Designing a nanobody against a Bacteroidota acyl carrier protein

The nanobody covers a mostly helical surface of an acyl carrier protein from Bacteroidota, where a hydrophobic patch of isoleucine, methionine, valine and leucine lies beside acidic side chains. All structures and binding outcomes here come from computational prediction, and none is measured.

Target sequence: MNNSEKLLNVFSNALGIRKDKVNDQLAYQTFPQWDSISHMVLITELEDAFEIQLNDKDVLQMDTYSNVKSQLQKYNISFD

Starting nanobody: QVQLVESGGGMVQPGGSLRLSCAASGFTGPALFESWVRRAPGKGPEWVSTIILETGATSYADSVKGRFTISRDNAKNTLYLQMNSLKPEDTALYYCTALVLSESSPRRRWKLYWGQGTQVTVSS

Co-folded model of the target and the binder:
Amino acid sequence: MNNSEKLLNVFSNALGIRKDKVNDQLAYQTFPQWDSISHMVLITELEDAFEIQLNDKDVLQMDTYSNVKSQLQKYNISFD
Amino acid sequence: QVQLVESGGGMVQPGGSLRLSCAASGFTGPALFESWVRRAPGKGPEWVSTIILETGATSYADSVKGRFTISRDNAKNTLYLQMNSLKPEDTALYYCTALVLSESSPRRRWKLYWGQGTQVTVSS
């Protein structure tokens, strides 16, 4: 499973939405299913899926689907 | 072991006030987010309010803005929810939750913890 597919799975599971609803327009607290509860679930599932240890500074920047990808790139996780 | 214990619930008339507390213990690392979540009869969890501990930033659901205030006493490791102008629609089981960095496992991980809840009932 490539990193892009893995990320779609993480978002779909944490937010409880279909994968085709996950895109760069998805934003924390703008999209109803991405609230503070699902955000906290998302953070735990990102660490598990990518086997990384996110620092608090990077977690605080993860407010859109695009920004999640950008922060993960700091951990040598590329998306193409 | 990590525990979150809510208290301060009870019965109150419409327009009344309550202050909920959530005492935290057993954390092996820092908390980043702490939230109040409520579950009314026949409904799923509804986010109420969050505080970001690193920045102190607070946020609220539209249904409680201007009536509820989240706060934290860092010395006591206790989260509060001041609830004013209570309405029957606020009747629910109120939980606190925290995203906490666990430093005691073989590897450090963010973990999500929940309390058992405290009941708030608003009726005449």

Residues are numbered sequentially along each chain, without an antibody numbering scheme. At the start, all three binding loops (CDR1, CDR2 and CDR3) reach the target. The binder's framework residues Val37, Trp47 and Trp114 gather around target Ile37, while its Trp47 and Thr50 hydrogen-bond to target Ser36.

1. Q: Binder Leu53, in CDR2, has no lasting contact with the target. What is L53V likely to do to binding? A: Likely enhance it, and this variant becomes the running best. Val53 makes no lasting contact either, so contacts do not explain the gain. The smaller, beta-branched side chain may help settle the loop.

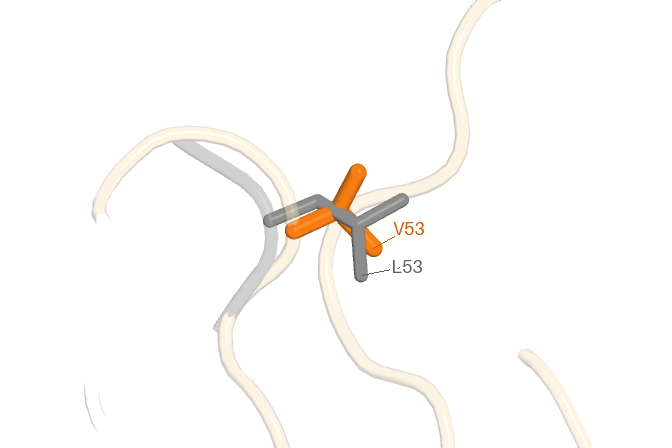
L53V, with no target residue near enough to draw; close-ups show the old side chain in gray, the new one in orange and target residues in blue. Here and below, any dashes link polar atoms that lie close in one sampled model; the description keeps to bonds found in a majority of the models.

2. Q: Binder Trp110, in CDR3, lies against target Ile43, Glu47, Leu54, Asp56 and Val59. It hydrogen-bonds to the Leu54 backbone, and its own backbone bonds to Glu47. Relative to the running best, would W110Y be expected to raise or lower binding? A: Lower it, most likely, and by a lot. Tyr110 keeps most of these contacts, but stops resting on Asp56 and bonds to that residue's backbone instead of Leu54's. Its smaller ring probably cannot reproduce the fit of the indole.

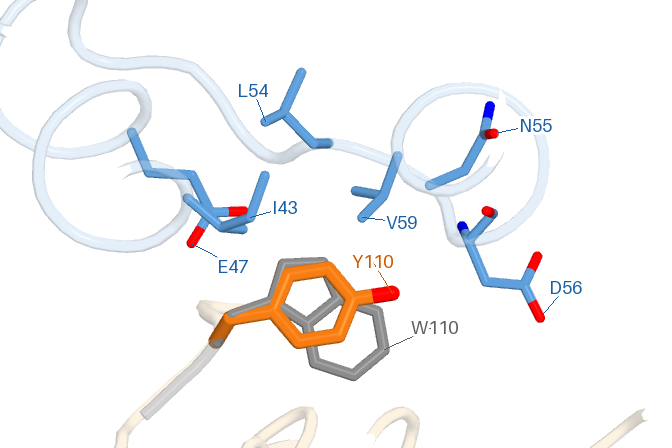
W110Y beside target Ile43, Glu47, Leu54, Asp56 and Val59.

3. Q: Binder Leu32, in CDR1, rests on target Asp56, Val59 and Leu60. How does L32K look for binding? A: Poor; predicted binding deteriorates. The nanobody sits differently, with Lys32 against target Thr44. Although Asp56 offers an opposite charge, burying lysine beside valine and leucine probably costs more than that attraction repays.

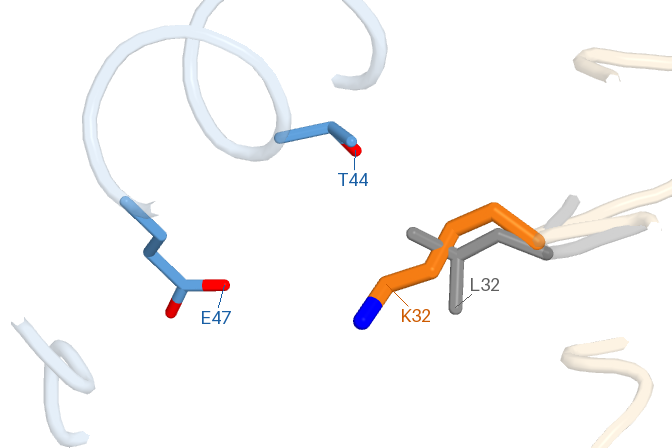
L32K near target Thr44 and Glu47, with the old binder laid onto the new pose.

4. Q: Binder Leu99, in CDR3, touches target Met40 and Ile43. Rank L99F against the running best: which binds more strongly? A: The running best is predicted to, by a wide margin. The variant cannot be placed reliably on the target. Phenylalanine is also hydrophobic, so the trouble may be a rigid ring too bulky for the space.

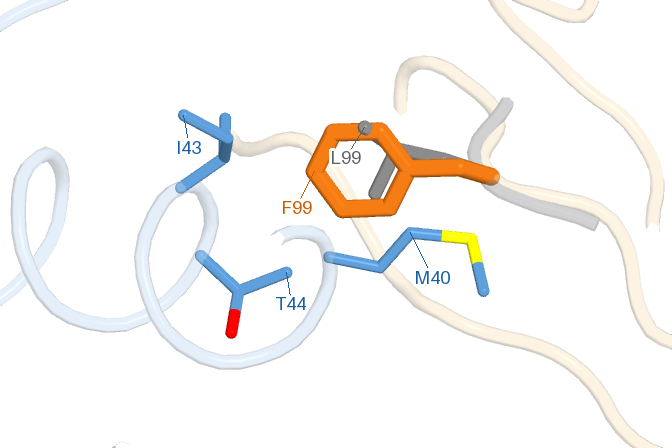
L99F laid onto the earlier design's pose, near target Met40, Ile43 and Thr44.

5. Q: Binder Trp110 spans the surface between target Ile43 and Val59 and bonds to the Leu54 backbone. How does the W110N variant stack up against the running best? A: Far behind it in predicted binding, with no dependable arrangement of the complex. Asparagine can donate a hydrogen bond, but probably offers too little nonpolar surface to stand in for tryptophan.

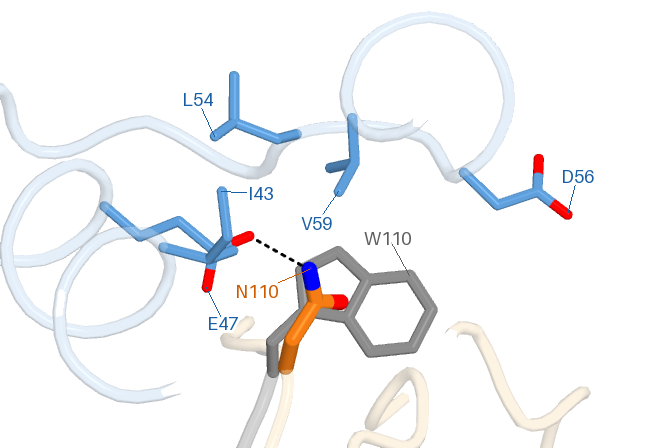
W110N with target Ile43, Glu47, Leu54, Asp56 and Val59.

6. Q: Binder Leu32 sits against target Asp56, Val59 and Leu60. Give a verdict on L32H: tighter, looser or the same? A: Much looser, as modelled. The binding geometry becomes uncertain. A flat, polar imidazole presumably suits the aliphatic Val59 and Leu60 less well than leucine does.

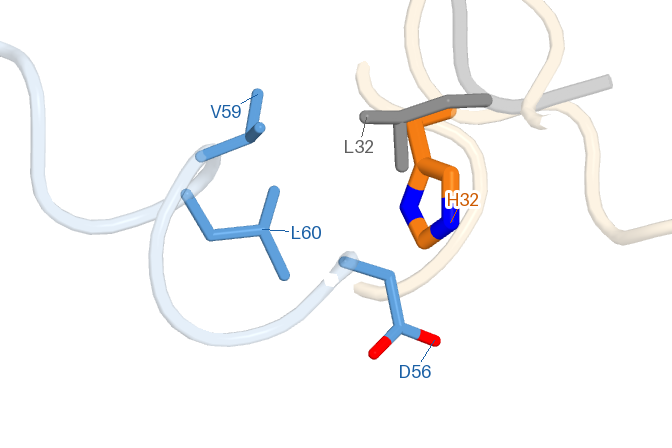
L32H beside target Asp56, Val59 and Leu60.

7. Q: Binder Glu54, in CDR2, lies near target Asp56, and both are negative. What is E54K likely to do to binding? A: Likely diminish it sharply. Reversing the charge could in principle turn repulsion into attraction, yet no trustworthy complex emerges, and the contacts do not say why. Glutamate may matter to the binder's own loop structure.

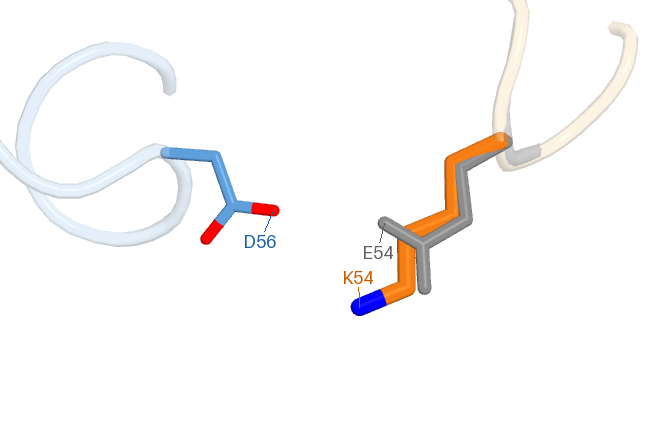
E54K laid onto the earlier design's pose, near target Asp56.

8. Q: Binder Trp110 touches the target's acidic Glu47 and Asp56 as well as Ile43, Leu54 and Val59. Would W110R be expected to raise or lower binding? A: Most likely lower it, and greatly. The nanobody's position is left unresolved. Arginine complements the acids, but probably covers the hydrophobic residues between them poorly.

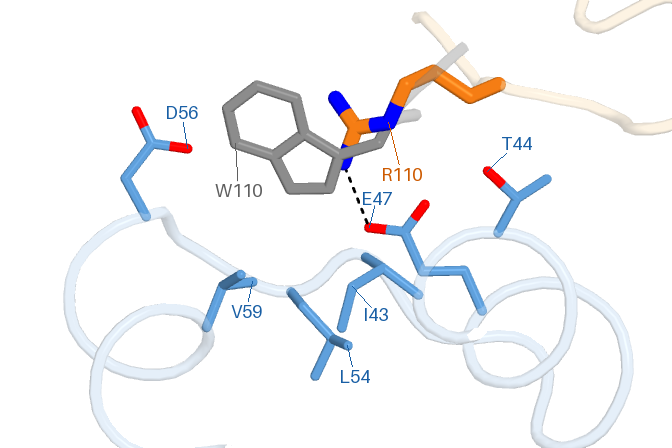
W110R among target Ile43, Thr44, Glu47, Leu54, Asp56 and Val59.

9. Q: The nonpolar partners of binder Trp110 are target Ile43, Leu54 and Val59. How does W110I look for binding? A: Very poor; computed binding falls steeply, and there is no convincing fit to inspect. Hydrophobicity alone seems insufficient, since isoleucine lacks the indole's reach, flat face and hydrogen-bond donor.

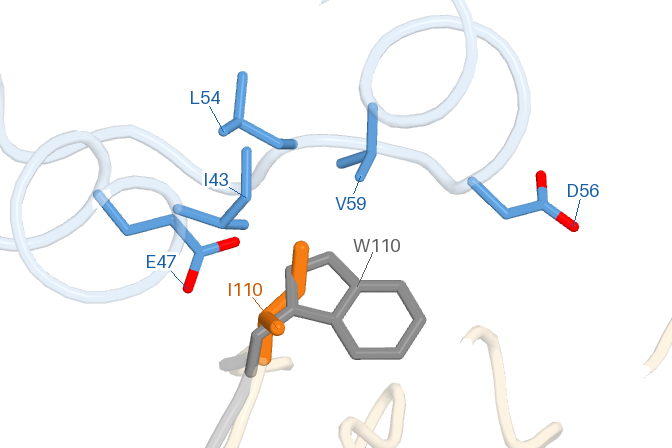
W110I with target Ile43, Glu47, Leu54, Asp56 and Val59.

10. Q: Binder Leu32 meets target Asp56, Val59 and Leu60. Rank L32Y against the running best: which binds more strongly? A: The running best is expected to be far stronger. The variant finds no well-defined placement. Like lysine and histidine, tyrosine brings polarity and a different shape to a spot that seems to prefer a compact aliphatic group.

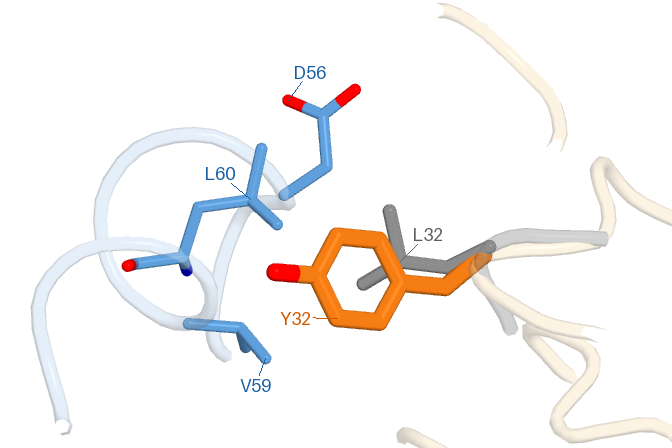
L32Y laid onto the earlier design's pose, near target Asp56, Val59 and Leu60.

11. Q: Binder Ser35, in CDR1, only grazes target Ser36 and Met40. How does the S35Y variant stack up against the running best? A: Far behind it, by prediction, with no reliable bound structure. Light contact need not mean spare room, and tyrosine probably crowds the interface.

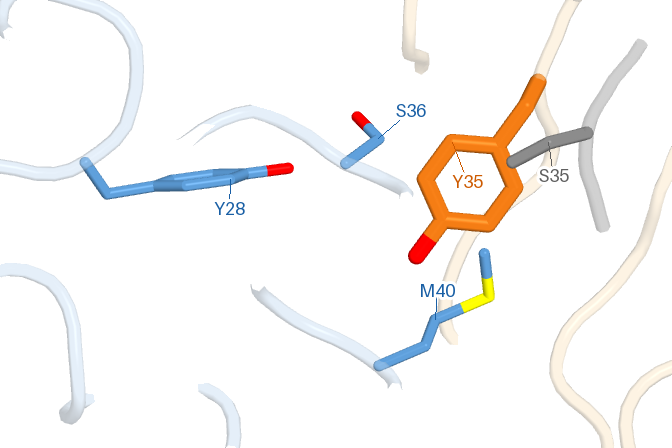
S35Y near target Tyr28, Ser36 and Met40.

12. Q: Binder Leu101, in CDR3, does not consistently touch the target. Give a verdict on L101K: tighter, looser or the same? A: Tighter, as predicted, and the replacement joins L53V in the running best. Lys101 forms a salt bridge with target Glu47 and a hydrogen bond to the target's Leu54 backbone. Its long, positive side chain appears to reach polar partners that leucine cannot use.

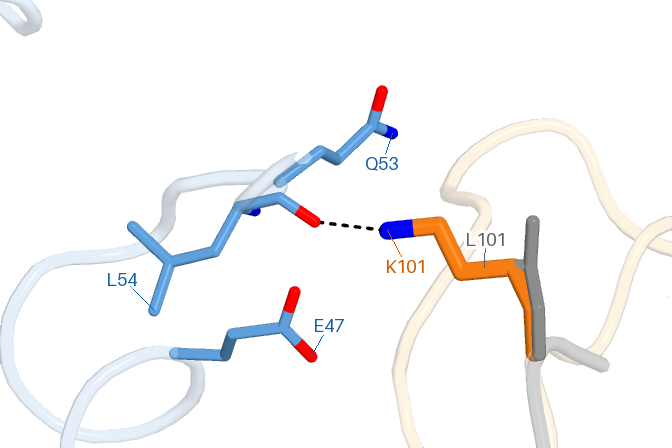
L101K beside target Glu47, Gln53 and Leu54.

13. Q: Binder Phe33, in CDR1, nestles among target His39, Met40, Val59 and Leu60. What is F33A likely to do to binding? A: Likely diminish it severely. The complex can no longer be modelled with confidence. Trimming the side chain to a methyl group probably leaves a cavity over the hydrophobic patch.

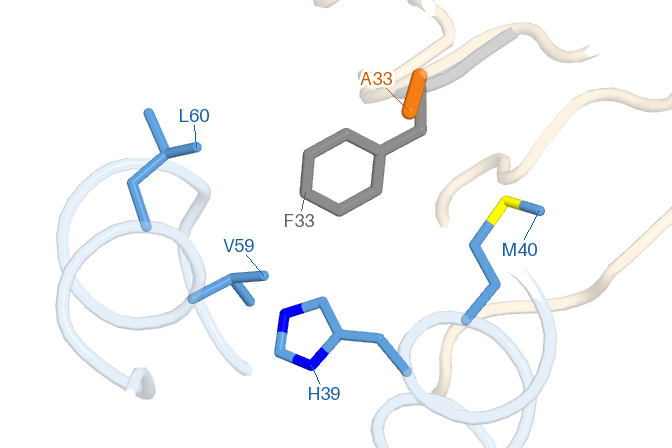
F33A laid onto the earlier design's pose, near target His39, Met40, Val59 and Leu60.

14. Q: Binder Ala57, in CDR2, has no regular partner on the target. Would A57T be expected to raise or lower binding? A: Neither; it would likely leave binding about the same. Thr57 gains no partner either, which may be why it matters little. The running best keeps alanine.

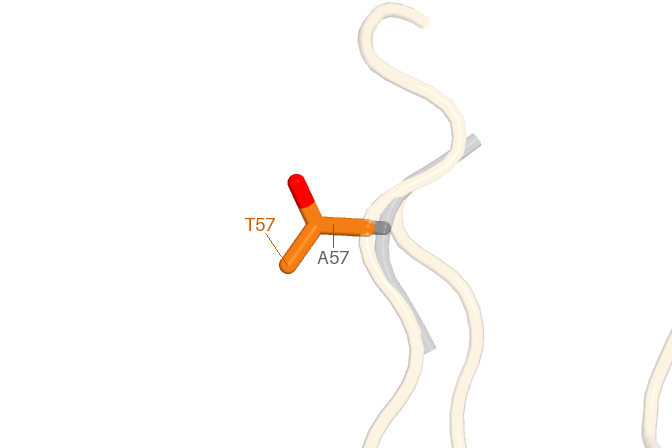
A57T, with no target residue near enough to draw.

15. Q: With Lys101 in place, binder Leu32 still rests on target Asp56, Val59 and Leu60. How does L32K look in this setting? A: Very poor; modelled binding deteriorates greatly. The nanobody again shifts, putting Lys32 against target Thr44. The added salt bridge apparently cannot make up for losing leucine's fit.

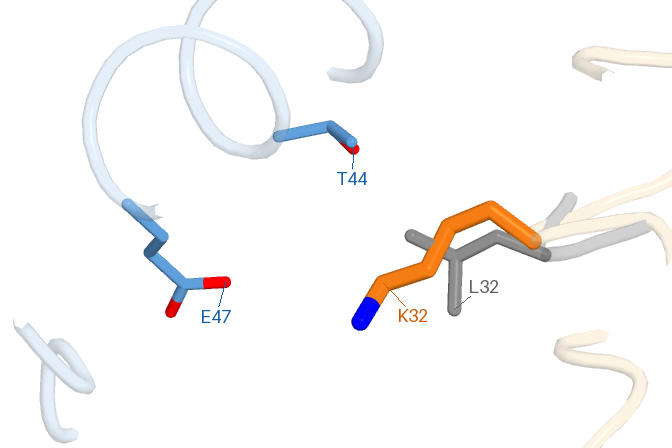
L32K near target Thr44 and Glu47, with the old binder laid onto the new pose.

16. Q: Binder Trp110 now lies against target Ile43, Glu47, Asp56 and Val59, with its hydrogen bonds to Glu47 and Leu54 intact. How does W110R stack up against this running best? A: Far behind it in computed binding. Arg110 keeps those hydrogen bonds and forms salt bridges with Glu47 and Asp56, but gives up Ile43 and Val59. Binder Lys101 also loses its bond to the target's Leu54 backbone. The new charge pairs seem to be worth less than what is lost.

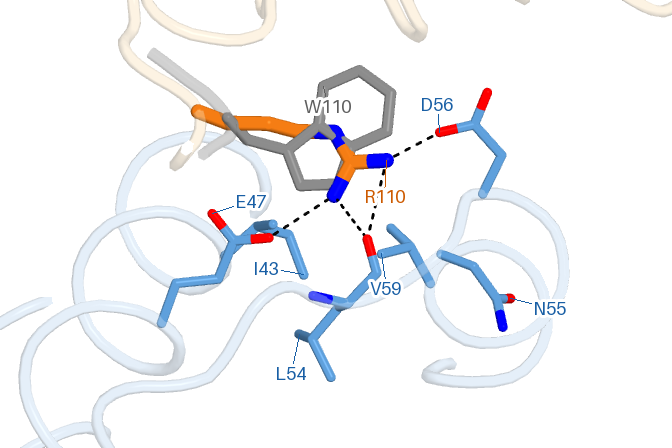
W110R beside target Ile43, Glu47, Leu54, Asp56 and Val59.

The best design overall carries L53V and L101K: QVQLVESGGGMVQPGGSLRLSCAASGFTGPALFESWVRRAPGKGPEWVSTIIVETGATSYADSVKGRFTISRDNAKNTLYLQMNSLKPEDTALYYCTALVKSESSPRRRWKLYWGQGTQVTVSS

It is predicted to bind far better than the starting nanobody, with moderate confidence in the interface. Besides the Lys101 contacts, binder Arg107 now hydrogen-bonds to the backbone of target Glu51, and binder Arg109 forms a salt bridge with target Asp48. Binder Trp47 still touches target Ser36 but no longer hydrogen-bonds to it.

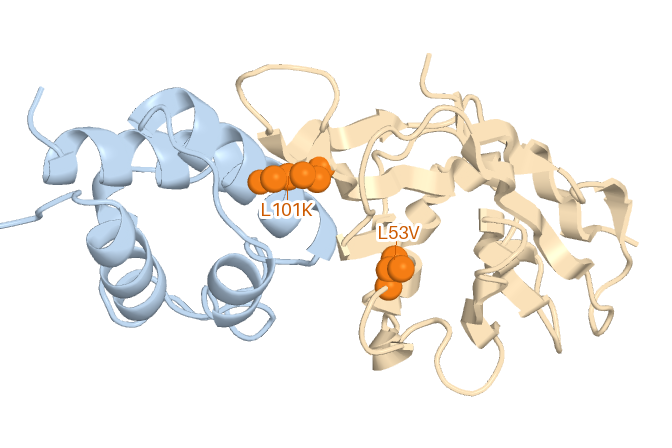
The final complex, with the target in pale blue, the binder in pale orange and the side chains from L53V and L101K as orange spheres.

What does this target want from a binder? The predictions favor closely fitted hydrophobic side chains: leucine at binder position 32 against target Val59 and Leu60, phenylalanine at 33 among His39, Met40, Val59 and Leu60, and leucine at 99 against Met40 and Ile43. At binder position 110 they favor tryptophan, whose broad ring can both cover nonpolar surface and donate a hydrogen bond. The framework contacts around target Ile37 persist, though no variant tests them.

The predictions also favor lysine at binder position 101, where it reaches target Glu47, and valine at 53, for reasons the contacts leave open. They argue against trading hydrophobic contacts for charge, shrinking the binder's Phe33 or Trp110, putting rings at its positions 32, 35 or 99, or turning its Glu54 into lysine merely because a target acid lies nearby.